How can a small helical protein hold on to a surface that is part exposed sheet, part loop rich in proline and glycine? That was the problem at this site on the molybdopterin synthase sulfur carrier subunit. Aromatic and aliphatic side chains lay among charged groups and backbone amides, so covering the greasy parts also meant accommodating polar atoms that would otherwise pair with water.

Target sequence: MQVTVLYFGVLKDMVGHRSSEMDLPEGLSVAGLVERHAAQLGSSGEFWDSIAVAVNQQYAKAEDVLHDGDEIALLPPVSGGLR

Starting minibinder, 94 residues: SEKERLRNEIIKFFIQYERRNGNVSKDKKKRLEDFVEKLKKKGYDQEQVDALQKELEEVPDGEEVDLSAFVNFLLNLSVKTAAEEFEEFKKALQ

A model of the two together, with the target as the first chain:
């Protein structure tokens, strides 16, 4: 499935882009998407736990399943996210 | 629930604002600073409020103000408090 990910705050700097189109396994959860970014980009588990996620402009839970064509916004906490 | 509906409205506003505007103007940055000053008087978690203040103070010339931090702050408030502060946040960004 293909989705669009929107990056905000420090994530724009870490990724180098404001958005990406990603090809993902069918049935991947919001948590699964976040884990993929954590594996690629590093930083603390606490930082990634503090990210708010929206799917199609709606607040999303970690267990929510992603679908083809979804738009996912990753909203980090205040700079650095070390706590 | 009403909390979920409000969270969705906050997120929708933010995403639509970022798509239209891209950058927060110098005038709006000042209004966001005033918004944070009012938060300091209301007894919110001081570390969170100080972090928002620092975010505004550390924006280099020509760089965007990171509104995602403000949205994250609002999403963690109680529904009544978040509704009140969201209205003030929107006014700062008009």
């Amino acid at each position: 499935m293909q989705v669009t990910v929107l990056y905000f705050g420090v994530l724009k700097d870490m990724v180098g882009h404001r958005s990406s189109e990603m090809d993902l396994p069918e049935g991947l959860s919001v948590a699964g998407l976040v884990e993929r970014h954590a594996a690629q980009l590093g930083s603390s588990g606490e930082f990634w736990d503090s990210i708010a996620v929206a799917v199609n402009q709606q607040y999303a839970k970690a267990e929510d399943v992603l679908h083809d064509g979804d738009e996912i916004a990753l909203l980090p906490p205040v700079s650095g996210g070390l706590r | 629930s009403e909390k979920e509906r409000l969270r969705n409205e906050i997120i929708k506003f933010f995403i639509q604002y970022e798509r239209r505007n891209g950058n927060v103007s110098k005038d709006k940055k000042k209004r966001l600073e005033d918004f944070v000053e009012k938060l300091k008087k209301k007894g919110y978690d001081q570390e969170q409020v100080d972090a928002l203040q620092k975010e505004l103070e550390e924006v280099p010339d020509g760089e965007e103000v990171d509104l995602s931090a403000f949205v994250n702050f609002l999403l963690n408030l109680s529904v009544k408090t978040a509704a009140e502060e969201f209205e003030e946040f929107k006014k700062a960004l008009q």

All structures here were predicted, and every verdict on binding was computed from those models rather than measured.

In the starting model, binder helix 1 lay across target Phe8, Ala54, Gln57, Gln58, Tyr59 and Leu75. Helix 3 met target Val78 and Ser79, while binder Asn72, on helix 4, hydrogen bonded to the backbone of target Ser50 and Leu75. A script chose the mutations, and each mutant was made from, and compared with, the running best.

Arg20Gln, in binder helix 1, left computed binding about the same. Neither side chain had a steady contact with the target, so removing the charge cost no visible interaction. The starting design remained the running best.

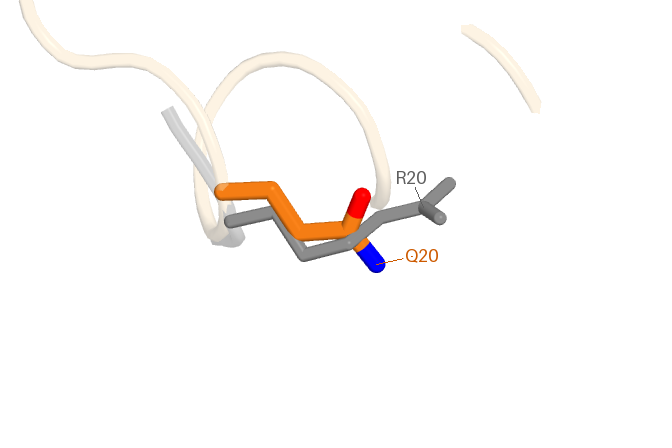
Arg20Gln, with the old side chain in gray and the new in orange; target residues, blue in the close-ups, are too distant to be drawn here. These views use one predicted model apiece and draw its polar contacts as dashes; some don't hold up in repeat predictions, and the text doesn't count them.

Asn8Met was predicted to diminish binding sharply and was discarded. On helix 1, the asparagine had rested against target Gln58 and hydrogen bonded to the backbone of target Tyr59. With methionine, the binder could not be placed reliably on the target. A longer, nonpolar side chain was probably a poor substitute for a short polar one so close to the target backbone.

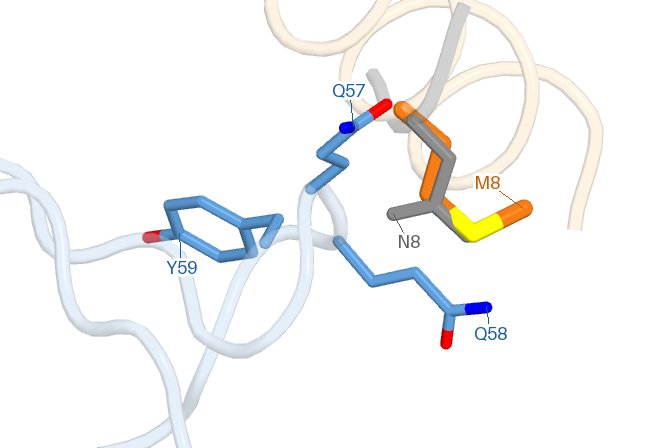
Binder Asn8Met beside target Gln57, Gln58 and Tyr59.

The loop mutant Glu64Asp ranked about level with the running best and was not kept. Glutamate had formed a salt bridge with target Arg18, whereas aspartate, one methylene shorter, found no lasting partner. The bridge apparently contributed little, as is common for charge pairs exposed to water.

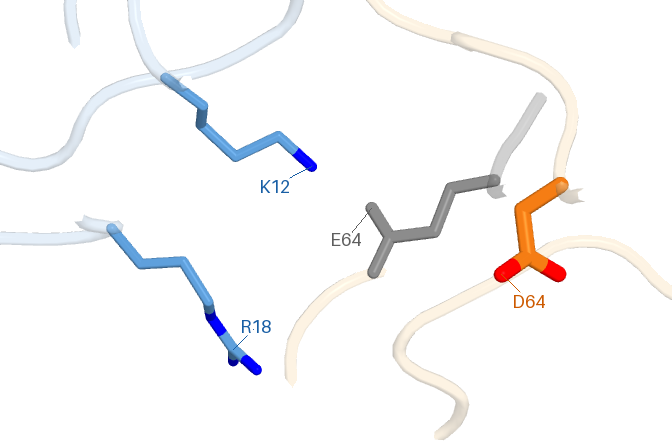
Binder Glu64Asp with target Lys12 and Arg18.

With Ile15Leu, computed binding went up, making this mutant the running best. Isoleucine on helix 1 had touched target Gln57; leucine kept that contact and also reached target Phe8. Elsewhere, binder Gln48 settled against target Val78. The two isomers differ in where they branch, so the gain plausibly came from shape, with a branch farther from the backbone fitting better against the sheet.

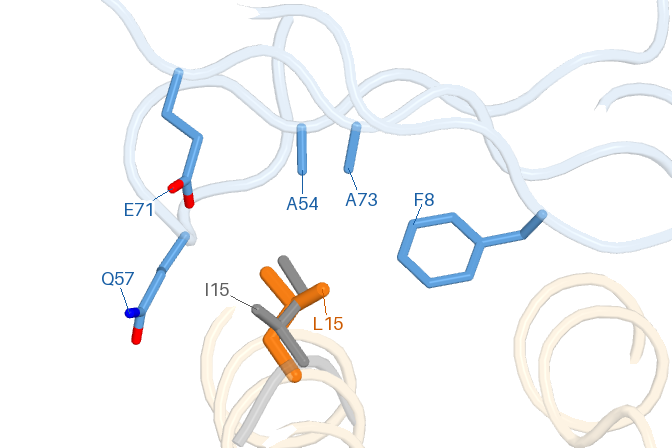
Binder Ile15Leu among target Phe8, Ala54, Gln57, Glu71 and Ala73.

Glu47Lys and Thr81Ser, made together, ranked better, and both were carried forward. Glu47 on binder helix 3 had only grazed target Gly81, and the lysine had no steady contact. Binder position 81, on helix 5, had none before or after. The contacts did not explain this gain, and neither mutation could be credited alone.

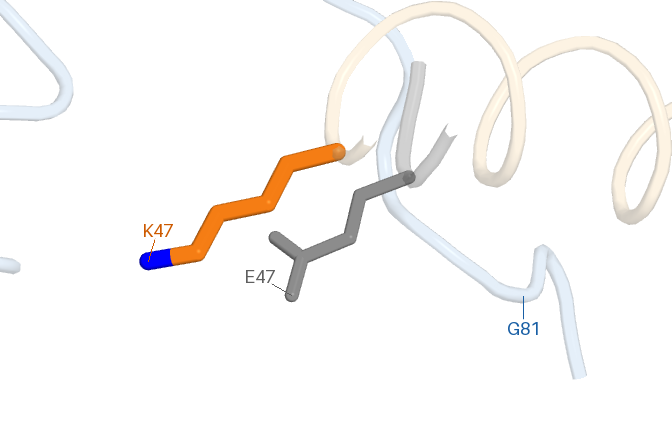
Binder Glu47Lys near target Gly81.

Combining Leu52Val with Asp66Ala sent computed binding down, so neither was retained. Leu52 on binder helix 3 had leaned on target Val78, a contact the shorter valine lost. In the binder loop, Asp66 had barely reached target Gly9, and alanine only brushed Gly9 and Ser79. Binder Ala51 and Ala69 also lost target Val78, and binder Ser68 lost target Phe8, although binder Glu55 gained a hydrogen bond to target Ser79. Looser packing around the target valine was a plausible cause, but the two mutations were not separated in this background.

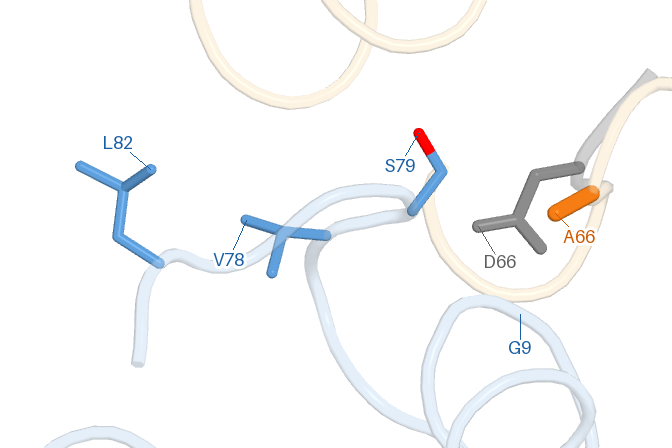
Binder Asp66Ala with target Gly9, Val78, Ser79 and Leu82.

Ala69Thr was predicted to boost binding and joined the running best. From helix 4, alanine had reached only target Val78, while threonine lay against Pro76, Pro77 and Val78. Its modest extra bulk probably filled space along the proline rings, which offer a rigid nonpolar surface. Binder Asp66 also gained a hydrogen bond to the backbone of target Gly9. Binder Glu64 lost its salt bridges to target Lys12 and Arg18, another hint that these were dispensable.

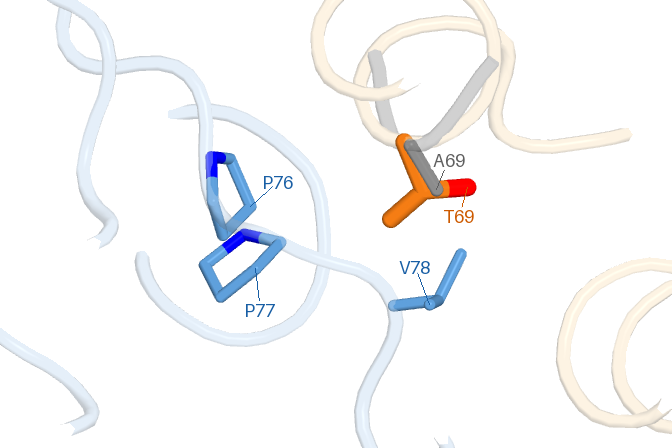
Binder Ala69Thr beside target Pro76, Pro77 and Val78.

Asp66Gln ranked worse and was dropped. Like aspartate, glutamine hydrogen bonded to the backbone of target Gly9, and it even added packing against that residue. However, binder Thr69 lost target Pro76 and Pro77, while binder Glu64 regained its bridge to target Lys12. The longer, neutral side chain may have kept the hydrogen bond at the expense of the neighboring fit.

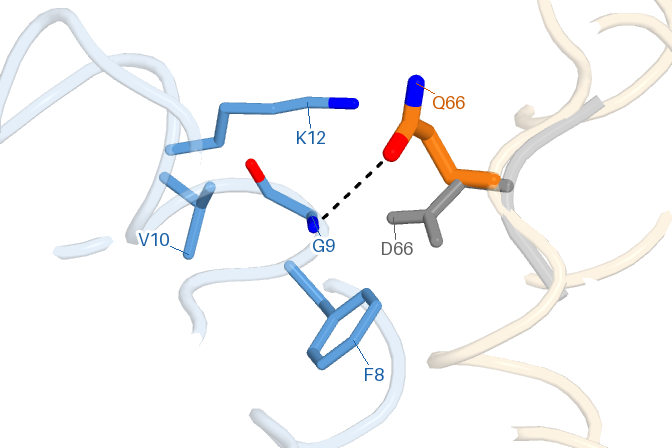
Binder Asp66Gln with target Phe8, Gly9, Val10 and Lys12.

Computed binding held steady with Ser25Asn. This exchanged one small polar residue for another in a binder loop, and neither engaged the target. The running best kept its serine.

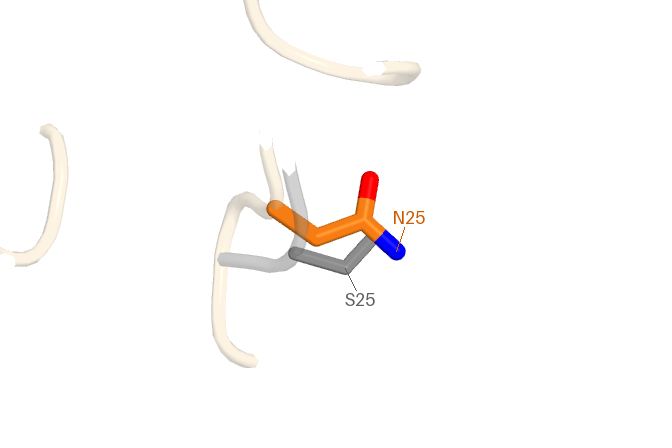
Binder Ser25Asn, with no target residue near enough to draw.

Arg31Lys, in helix 2, made no appreciable difference to the ranking and was left behind. It preserved the positive charge at a position with no consistent target contact in either model.

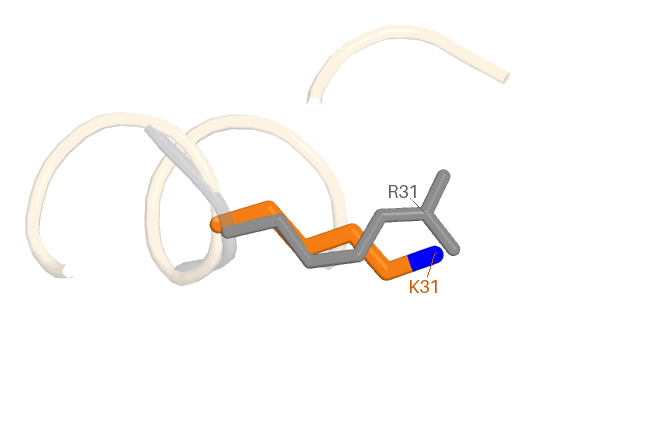
Binder Arg31Lys, with no target residue within drawing range.

The double mutant Leu15Val and Leu75Arg ranked far worse and was rejected. On helix 1, valine still touched target Gln57 but no longer reached Phe8. On helix 4, arginine lay against target Tyr59 as leucine had, bringing a charge to a formerly nonpolar contact. The whole binder shifted: its Ile11 traded target Gln57 for target Leu75, its Glu4 lost target Lys61, and its Ala51 lost target Val78. New polar links, from binder Gln16 to target Gln57 and binder Glu64 to target Arg18, evidently did not compensate. Either mutation, or both, could have been responsible.

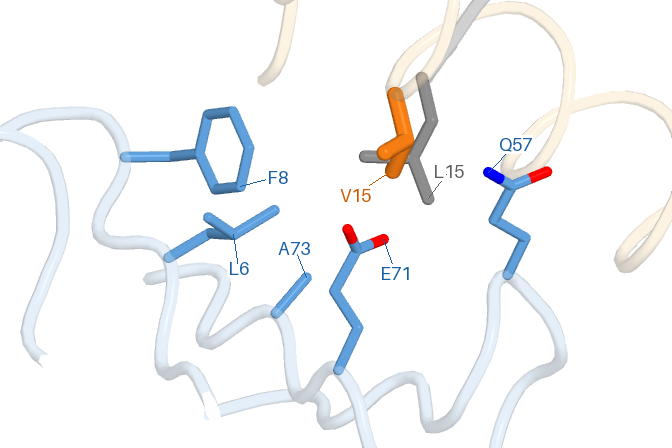
Binder Leu15Val among target Leu6, Phe8, Gln57, Glu71 and Ala73.

Arg7Ala together with Thr69Glu was predicted to diminish binding, leaving the running best unchanged. Alanine on helix 1 still touched target Tyr59, as arginine had. Glutamate kept target Val78 but gave up Pro76 and Pro77, and binder Ala51 also came away from Val78. A carboxylate seemed ill suited to that nonpolar stretch, though trimming the arginine could have contributed too.

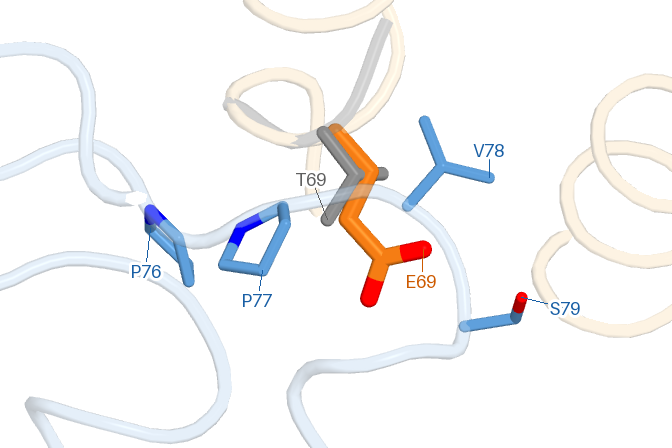
Binder Thr69Glu beside target Pro76, Pro77, Val78 and Ser79.

Glu55Asp left computed binding essentially unchanged and was not adopted. In the running best, this helix 3 glutamate only skimmed target Val78 and Ser79. Aspartate hydrogen bonded to target Ser79 and to the backbone of Gly80 and Gly81. Binder Lys54 also met target Gly80, and binder Glu18 paired with target Arg18. Perhaps the new bonds only repaid the cost of shedding water and ordering a glycine-rich segment.

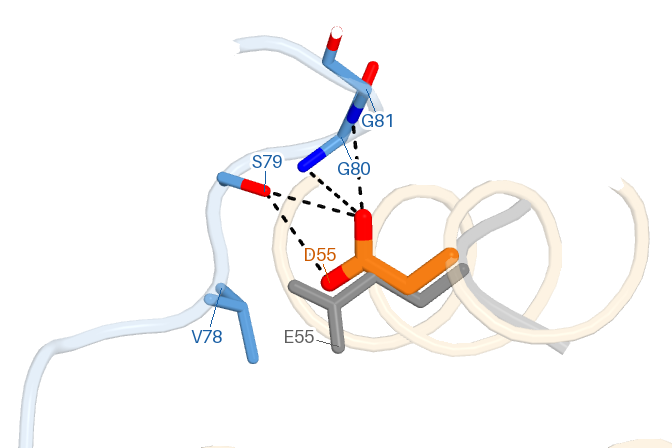
Binder Glu55Asp with target Val78, Ser79, Gly80 and Gly81.

Asn8Asp ranked on a par with the running best, which kept its asparagine. Aspartate preserved both the packing against target Gln58 and the hydrogen bond to the backbone of target Tyr59. Set beside the methionine result, this suggested that compact shape and hydrogen bonding mattered here, with or without a negative charge.

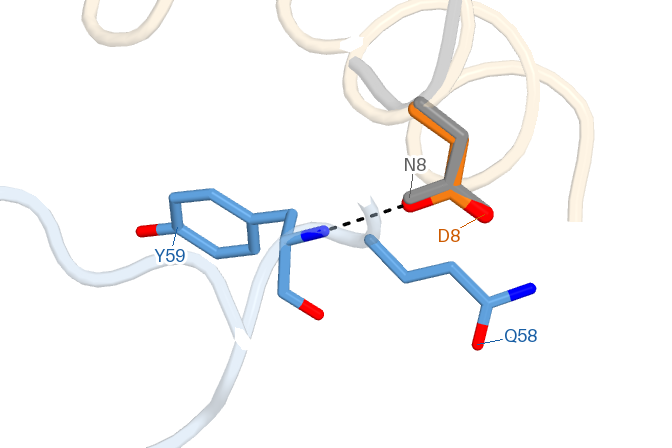
Binder Asn8Asp beside target Gln58 and Tyr59.

With Glu4Asp, predicted binding hardly moved, and the mutation was not kept. Glutamate near the start of helix 1 had formed a salt bridge with target Lys61, which the shorter aspartate scarcely reached. This charge pair, too, appeared to be worth little.

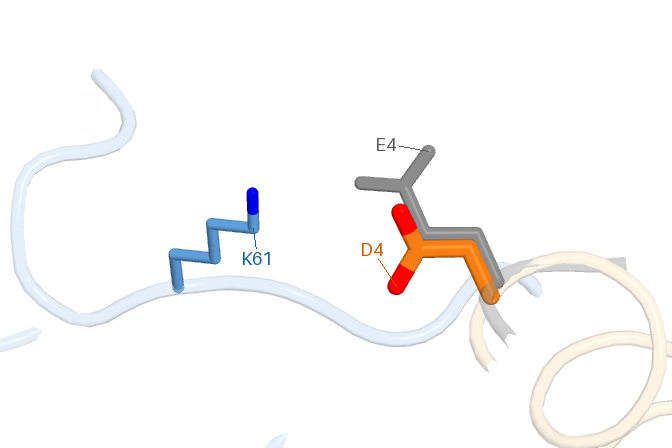
Binder Glu4Asp near target Lys61.

Arg7Gln plus Glu33Gln ranked about the same, and neither went forward. Glutamine took over arginine's contact with target Tyr59, while binder position 33, on helix 2, stayed out of the interface. Binder Ser68 and Val71 picked up contacts with target Leu75. Packing against the tyrosine apparently did not require a positive charge.

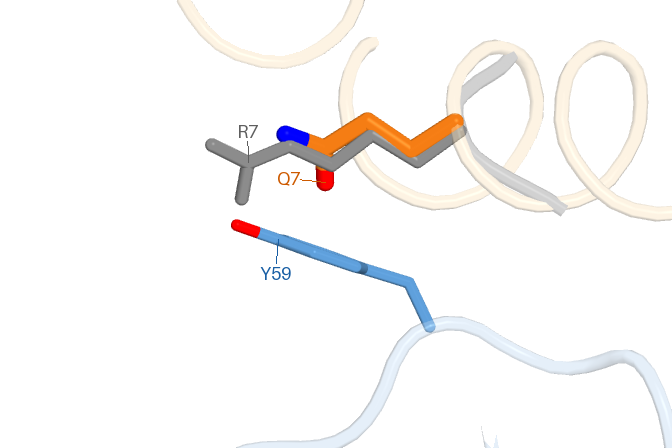
Binder Arg7Gln beside target Tyr59.

Lys47Asn had no clear effect on computed binding, so lysine stayed. It had made only glancing contact with target Gly80, Gly81 and Arg83, and asparagine likewise brushed the glycines. Binder Glu18 gained a salt bridge to target Arg18. The earlier gain involving binder position 47 therefore seemed not to depend on lysine specifically.

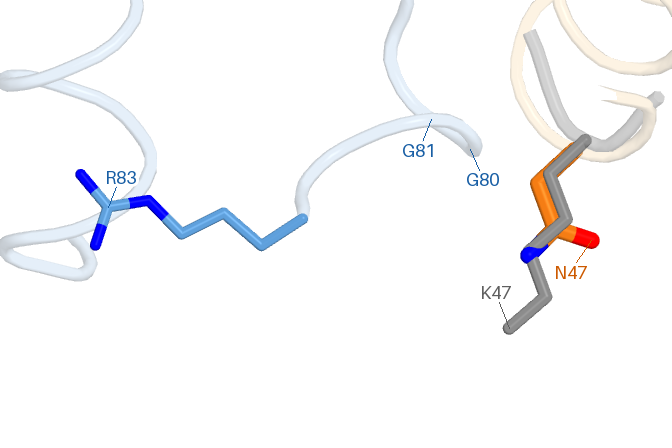
Binder Lys47Asn with target Gly80, Gly81 and Arg83.

Leu15Met came out roughly even in the ranking and did not replace the running best. Methionine kept target Gln57 but exchanged Phe8 for Ala73, and binder Arg19 lost its salt bridge to target Glu71. Touching target Phe8 from this position was thus not essential. One reading consistent with every variant was that the site favored nonpolar side chains without a branch at the beta carbon: leucine and methionine lack one, whereas isoleucine and valine have one.

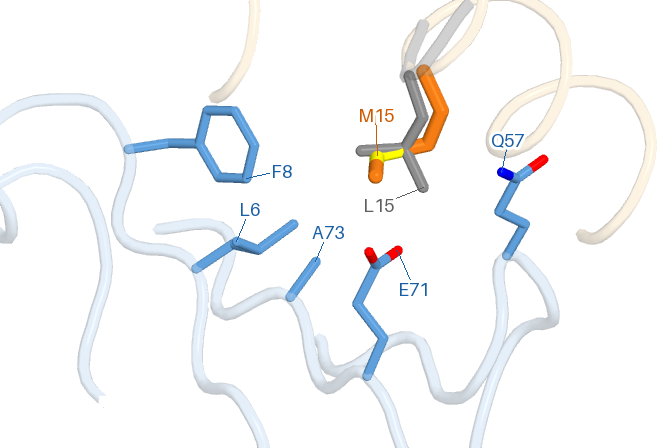
Binder Leu15Met among target Leu6, Phe8, Gln57, Glu71 and Ala73.

When Asp66Ala was made alone, computed binding went down, and aspartate was retained. The methyl side chain could not hydrogen bond to the backbone of target Gly9 and only grazed it. As with glutamine here, binder Thr69 lost target Pro76 while binder Glu64 paired with target Lys12. Since glutamine had kept the hydrogen bond and still ranked worse, aspartate's particular length or charge probably helped seat the loop and the adjoining helix.

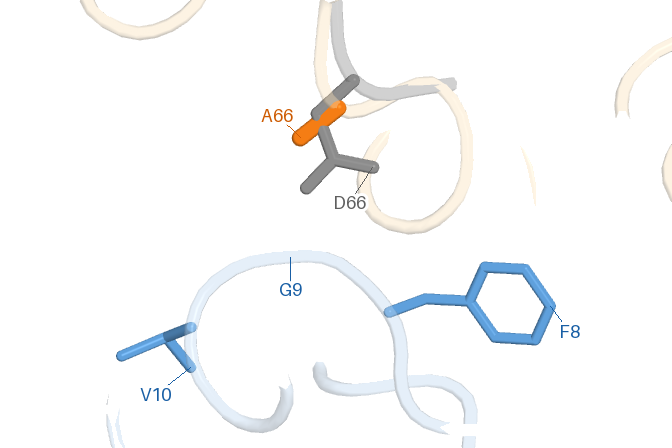
Binder Asp66Ala with target Phe8, Gly9 and Val10.

The best design overall carried Ile15Leu, Glu47Lys, Ala69Thr and Thr81Ser. It ranked far better than the start, and its interface was predicted with confidence.

Final sequence: SEKERLRNEIIKFFLQYERRNGNVSKDKKKRLEDFVEKLKKKGYDQKQVDALQKELEEVPDGEEVDLSTFVNFLLNLSVKSAAEEFEEFKKALQ

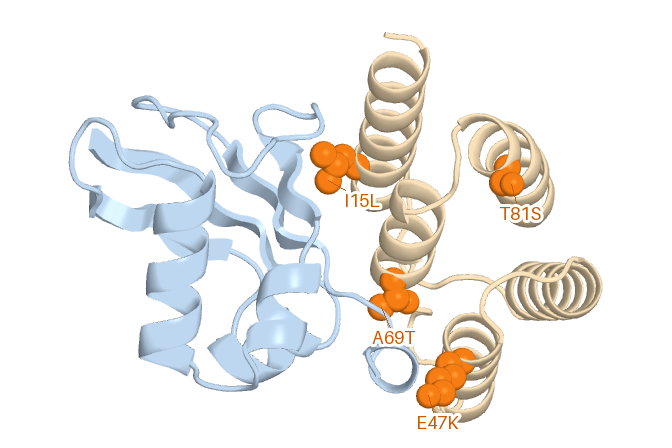
The whole final complex, with the target in pale blue, the binder in pale orange and the side chains that differ from the start as orange spheres.

Taken together, the predictions favored a binder that fitted closely against both the target's sheet and its Pro76 to Val78 stretch. On the sheet side, binder Ile11, Phe14, Leu15 and Leu75 covered the surface around target Phe8, Ala54, Gln57, Tyr59 and Leu75, with leucine or methionine preferred at binder position 15. On the other side, binder Gln48, Ala51 and Leu52 surrounded target Val78, and threonine at binder position 69 extended the packing onto the prolines. Short polar side chains were favored against the target backbone: asparagine or aspartate at binder position 8, and aspartate at 66. Binder Asn72 also bonded to backbone, but like Ile11 and Phe14 it was never varied, so its importance rested on the modelled contacts alone.

The predictions argued against methionine at binder position 8 and against glutamine or alanine at 66. Less certainly, because the mutations came in pairs, they disfavored shrinking binder Leu15 or Leu52 to valine and placing a charge at binder position 69 or 75. Peripheral salt bridges and extra hydrogen bonds to the target's glycine-rich tail made little difference to computed binding.